Designing a minibinder for a response regulator receiver protein

How can a small protein grip a surface that mixes oily side chains with charges of both signs? This site, on a response regulator receiver protein from Gammaproteobacteria, consists of a helix and nearby loops. Covering its nonpolar groups can favor binding, but polar groups that lose their water need new partners. All structures and outcomes here come from computation, and none from measurement.

Target sequence: MARILLIEDSPTDRAVFTQWLERGGHQVIFATNAEDGLELARKQLPDLVLMDVVLPGMSGFQATRALTRDGTTNKIPVLIVSTKSMETDRAWAMRQGAVDYVVKPPREEDLMARINQLVGAA

Starting binder, 71 residues: PPLYYYFFSPQEAEDFIQRAMQYGFSRRRALRLLRRHSRRRARQQGLNLYDDDGDDGDDADDADDADDLDQ

The two are predicted to dock like this:
Amino acid sequence: MARILLIEDSPTDRAVFTQWLERGGHQVIFATNAEDGLELARKQLPDLVLMDVVLPGMSGFQATRALTRDGTTNKIPVLIVSTKSMETDRAWAMRQGAVDYVVKPPREEDLMARINQLVGAA
Amino acid sequence: PPLYYYFFSPQEAEDFIQRAMQYGFSRRRALRLLRRHSRRRARQQGLNLYDDDGDDGDDADDADDADDLDQ
């Protein structure tokens, strides 16, 4: 069982991912924008952050960099999930400190396998 | 009247359903997801909104949806 922070603006995507994560035995903490997500990450210290790129205001790329530059949160793995499918988007995400990049819509089993590997290996 | 209209316009509800279907949900499963999401949101806000037609206890719909292999 892991505590996973889901930073996602879309009500639909948030509902889908929450259902999948809870079926996988995880607890979900969610935020609908990057600033709230960063605050929750610092206060709650989740085991993983599931980060959308397209967010109101600060992008998920910027938020990922903020998490990895902050000594309080820099050990928390960040998995980016995004509609952006270009290799340059993936490369940029990894440069910001993300540990993985998944293109929406993922299959449930594929996303959950990646998440479980990240939180179970810890 | 469906509980989710407290949170979603008719167009927003349809958008939710169509987007969930992009993740592989049938329309019926997407509608159930919308109802479950709305019930959870209502409980988090302290609202006592109950909607019998969206009960999670209807697992038969999930079984039908989970088997797009033709049941």

Every edit is made in the binder. Each mutant is compared with the baseline, the best design so far, which is initially the starting binder.

1. What do A20→N and L33→N do together? Result: They are predicted to destabilize the complex severely, leaving no reliable pose. In the baseline, A20 on helix 2 grazes target T12, while L33 on helix 3 rests against target A15, V16 and Q19. Polar asparagine probably suits that largely nonpolar patch poorly, though either edit could be responsible.

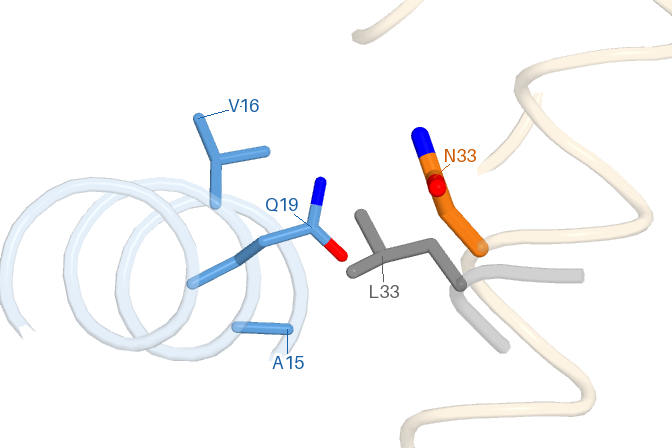
L33→N is overlaid on the earlier pose near target A15, V16 and Q19, with the old side chain gray, the new one orange and target residues blue. These views use one predicted model apiece and draw its polar contacts as dashes; the text goes by what most predictions agree on, which may be fewer bonds.

2. What happens with Y23→W? Result: The mutant is predicted to bind more weakly, and its placement is uncertain. Y23, on helix 2, hydrogen-bonds to target D13 and nestles among target V16, F17, W20, P105 and P106. Tryptophan is aromatic too, but it is larger and lacks the hydroxyl, so it may fit this pocket less well.

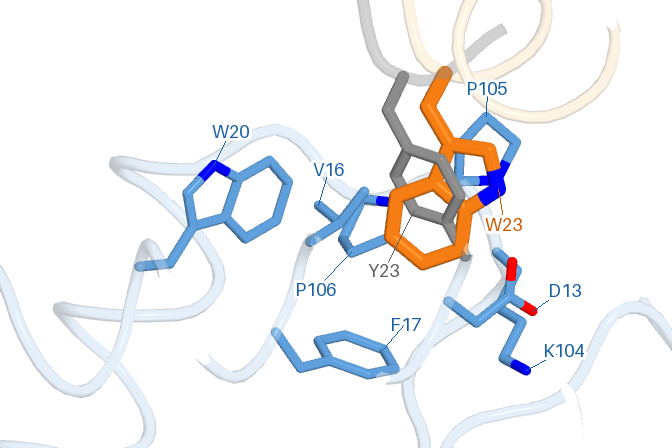
Y23→W is shown with target D13, V16, F17, W20 and P105.

3. How do F16→N and Y23→V fare? Result: The modelled interface deteriorates sharply, and no dependable pose emerges. F16, also on helix 2, normally covers target P11, T12 and A15. Both aromatic rings disappear at once, and valine cannot hydrogen-bond to target D13, so the cost cannot be divided between the edits.

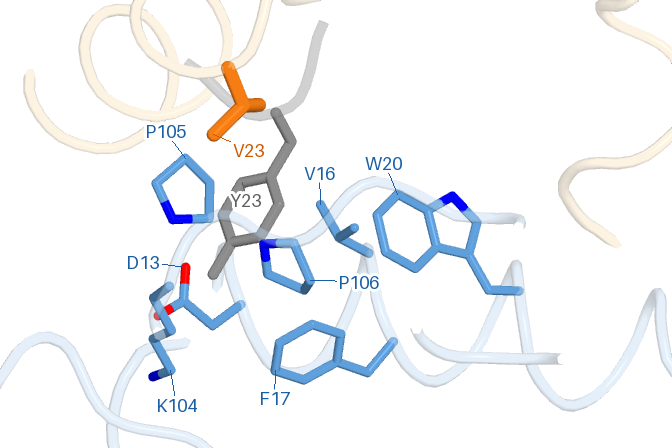
Y23→V is overlaid on the earlier pose among target D13, V16, F17 and W20.

4. What follows from Q22→H with Y23→M? Result: The pair is expected to reduce affinity greatly, with the binder's position unresolved. Q22, on helix 2, only brushes target P105, which makes Y23 the likelier source of the loss. Methionine is hydrophobic but supplies neither a flat ring nor a hydroxyl.

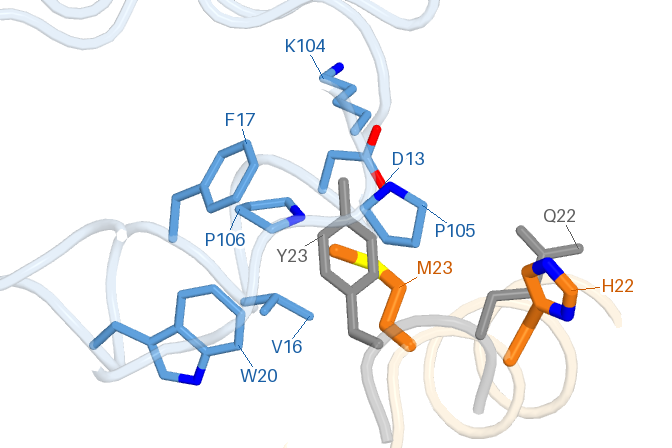
Y23→M and Q22→H appear with target D13, W20, K104 and P105.

5. What do H37→F and Q44→E do on helix 3? Result: They are predicted to stabilize the complex, and this mutant becomes the baseline. H37 touches only target A15, whereas F37 also reaches target P11 and R14. Position 44 trades a glancing contact with target F30 for a salt bridge to target R14. Wider packing and charge pairing may both contribute.

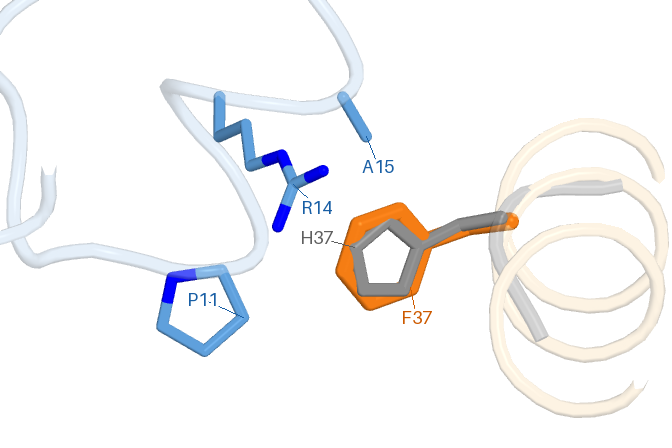
H37→F is shown beside target P11, R14 and A15.

6. What does L33→N do alone? Result: Predicted binding is far weaker, and the pose cannot be trusted. This edit is therefore damaging even without A20→N. Leucine's branched hydrocarbon seems to suit target A15 and V16 much better than an amide that prefers water.

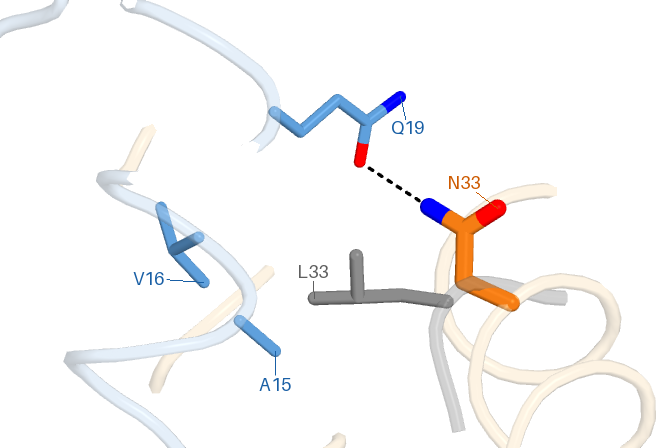
L33→N appears with target A15, V16 and Q19.

7. How does L33→F fare? Result: This mutant is far inferior by the score and has no convincing placement. Phenylalanine keeps the position hydrophobic, so polarity cannot be the whole story. The space against target A15, V16 and Q19 probably favors leucine's size and shape over a rigid ring.

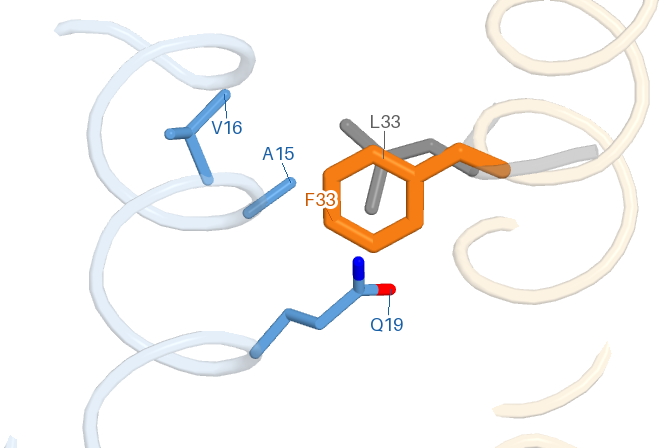
L33→F is overlaid on the earlier pose beside target A15, V16 and Q19.

8. What happens with Q22→W and Q45→L? Result: The mutant is predicted to bind more tightly, and both edits carry forward. Where glutamine skims target P105, tryptophan lies against both target K104 and P105. Its broad ring suits a proline and the hydrocarbon stem of a lysine. Position 45, on helix 3, has no lasting target contact either way, so W22 is the likelier contributor.

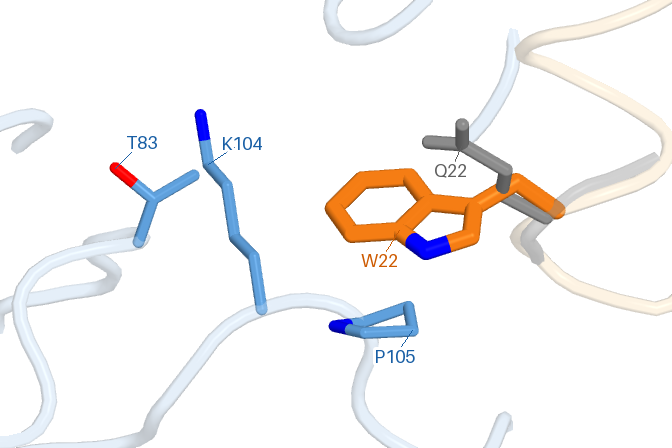
Q22→W is shown with target T83, K104 and P105.

9. What follows from R41→L on helix 3? Result: The modelled interface improves, and L41 joins the baseline. R41 has no persistent target contact, and leucine only grazes target R14. Elsewhere, binder F25 loses contact with target W20, and binder R29 is no longer close to the like-charged target R23. Reduced repulsion may help, but the contacts offer no clear explanation.

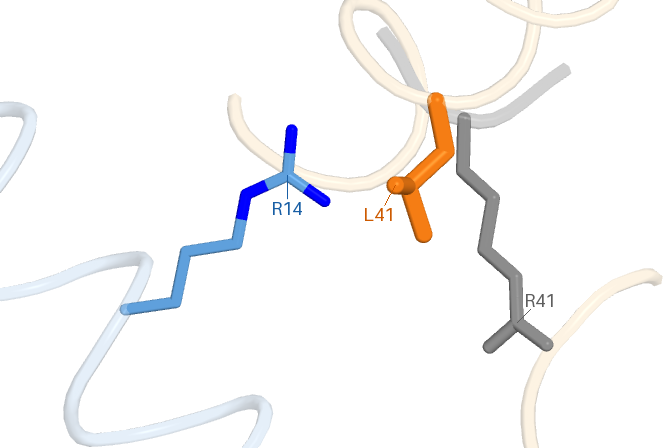
R41→L appears near target R14.

10. What does W22→H do? Result: It is expected to reduce affinity. The smaller ring gives up target K104 and keeps only a light touch on target P105, while binder R29 again approaches target R23. This single edit supports the inference that position 22 benefits from a large ring.

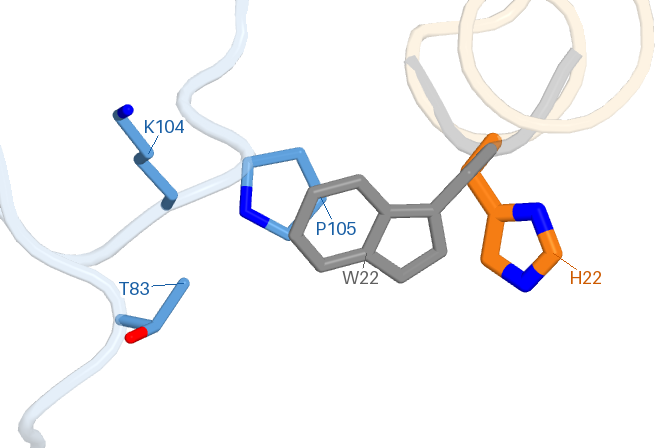
W22→H is shown with target T83, K104 and P105.

11. How do R19→M and E44→F fare? Result: Together they are predicted to destabilize the complex greatly. Methionine, on helix 2, still contacts target T12 and removes a positive charge near target K104, but loses the salt bridge to target D13. F44 loses the bridge to target R14 and finds no replacement contact. Binder R36 also drops its hydrogen bond to target Q19, and binder R29 nears target R23. The two lost charge pairs are plausible causes, though their shares are unknown.

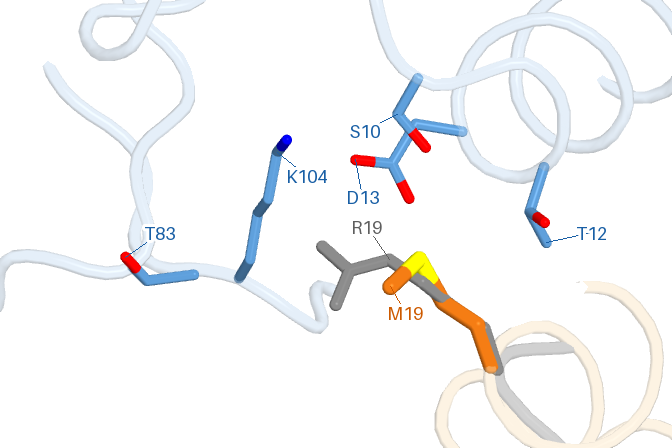
R19→M appears with target T12, D13 and K104.

12. What happens with Y5→S and D68→L? Result: The mutant is superior by the score and becomes the baseline. Neither position 5 on helix 1 nor position 68 in a loop holds a steady target contact, before or after. Binder F25 regains target W20, but binder R29 moves near target R23 again. Any benefit seems indirect, and the contacts do not settle its cause.

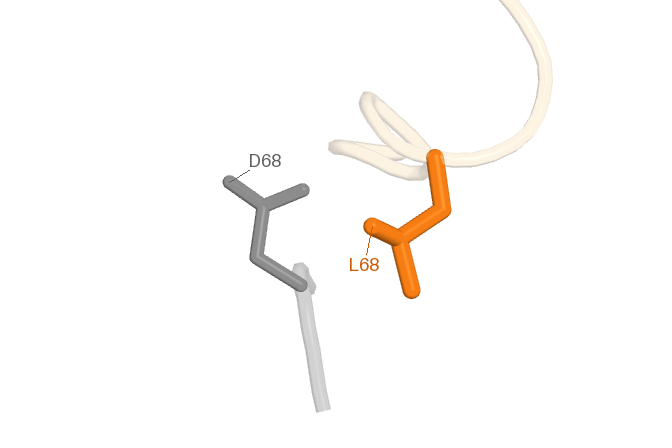
D68→L is shown with the old binder overlaid on the new pose and no target residue close enough to draw.

13. What follows from Y23→H with L33→F? Result: Modelled binding is much weaker, without a credible pose. Histidine is shorter than tyrosine and may struggle to fill the pocket while reaching target D13. However, L33→F is already very costly alone in mutant 7, so histidine's own effect remains unknown.

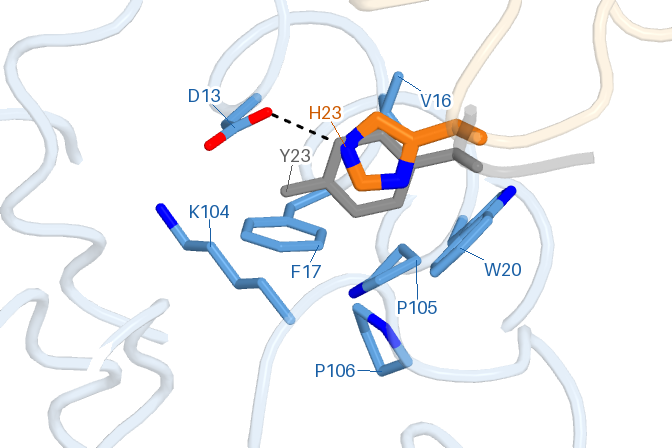
Y23→H appears among target D13, V16, F17 and W20.

14. What does R40→Y do on helix 3? Result: The modelled interface deteriorates. Arginine forms a salt bridge with target E22, whereas tyrosine leans on target R14 and hydrogen-bonds to it. Binder R36 also loses its hydrogen bond to target Q19. The new contacts apparently fail to repay these losses.

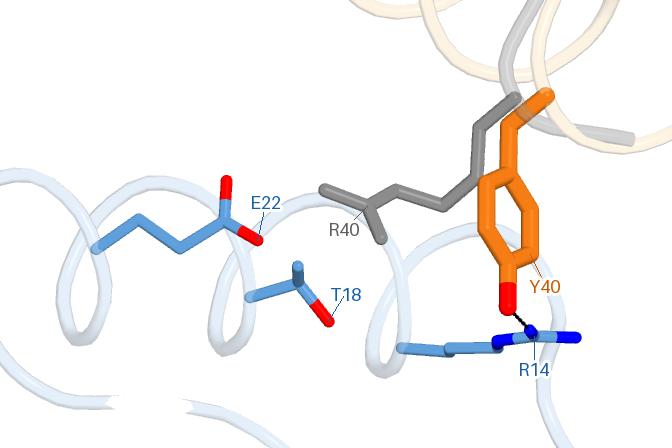
R40→Y is shown with target R14, T18 and E22.

15. How do A20→V and F25→L fare? Result: They are expected to reduce affinity drastically, and the binding arrangement is uncertain. F25, in the loop between helices 2 and 3, covers target V16 and W20. Leucine may cover less, or valine may crowd the spot where A20 skims target T12. Neither edit is tested alone.

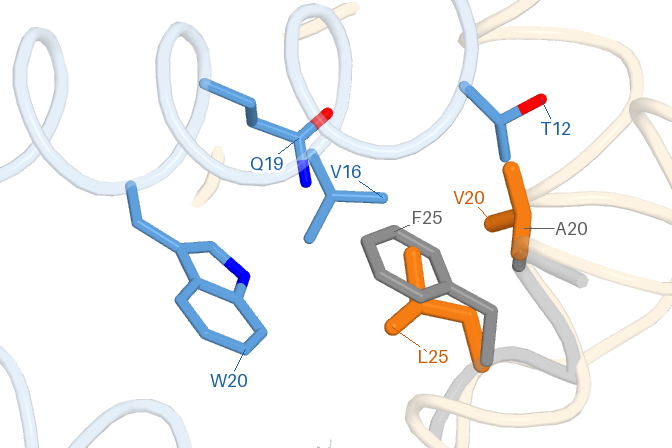
F25→L and A20→V appear with target T12, V16, Q19 and W20.

16. What happens with R40→F and E44→A? Result: This mutant is predicted to bind far more weakly. F40 settles against target R14 and binder R19 adds packing with target D13, but the salt bridges to target E22 and R14 both vanish. The drop exceeds that for R40→Y, which fits a role for E44, although phenylalanine also lacks tyrosine's hydrogen bond.

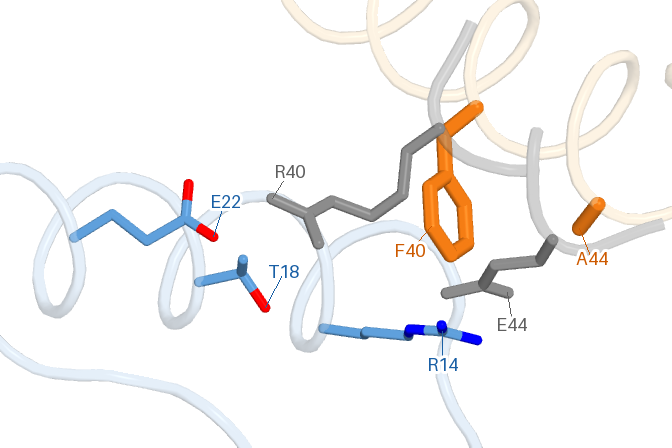
R40→F and E44→A are shown with target R14, T18 and E22.

17. What do R28→A and F37→H do? Result: The mutant is inferior by the score. Position 28, on helix 3, has no stable target contact in either form. H37 keeps target R14 and A15 but loses target P11, and binder R36 loses its hydrogen bond to target Q19. This agrees with mutant 5 in suggesting that phenylalanine suits position 37, though neither comparison isolates it.

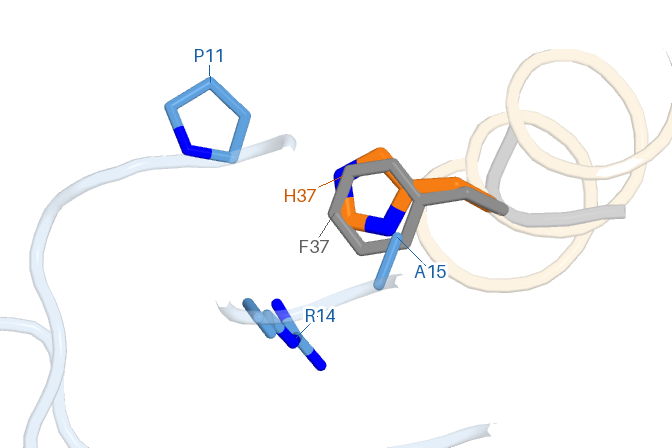
F37→H appears beside target P11, R14 and A15.

The best design overall is mutant 12, which carries Y5→S, Q22→W, H37→F, R41→L, Q44→E, Q45→L and D68→L. It is far superior to the starting binder by the score, and its interface is modelled with confidence.

Final binder: PPLYSYFFSPQEAEDFIQRAMWYGFSRRRALRLLRRFSRRLARELGLNLYDDDGDDGDDADDADDADLLDQ

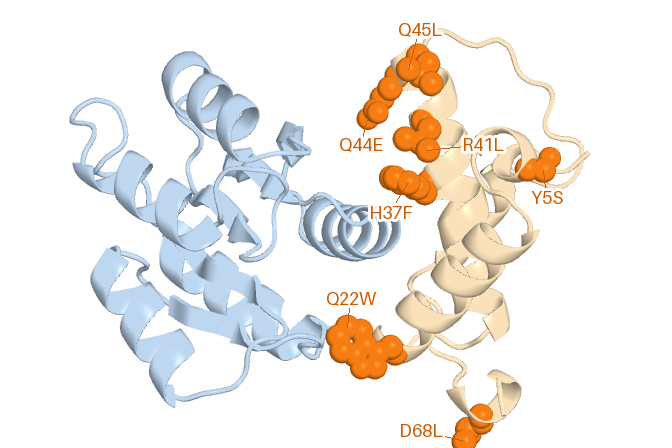
The final complex has the target in pale blue, the binder in pale orange and the side chains that differ from the start as orange spheres.

What does this target want from a binder? The predictions favor a closely fitted hydrophobic core. Binder Y23 offers a ring for the pocket around target F17, W20 and P105, plus a hydroxyl for target D13. Binder L33 offers a medium, branched side chain for target A15 and V16, and binder W22 a broad ring for target K104 and P105. With less direct evidence, they favor phenylalanines at binder 16 and 37 over target P11 and A15, and at binder 25 over target V16 and W20.

Around that core, the predictions favor complementary charges: binder R40 with target E22 and, judging from paired edits, binder R19 with target D13 and binder E44 with target R14. They argue against replacing Y23, making position 33 polar or aromatic, shrinking W22, or exchanging salt bridges for hydrophobic side chains.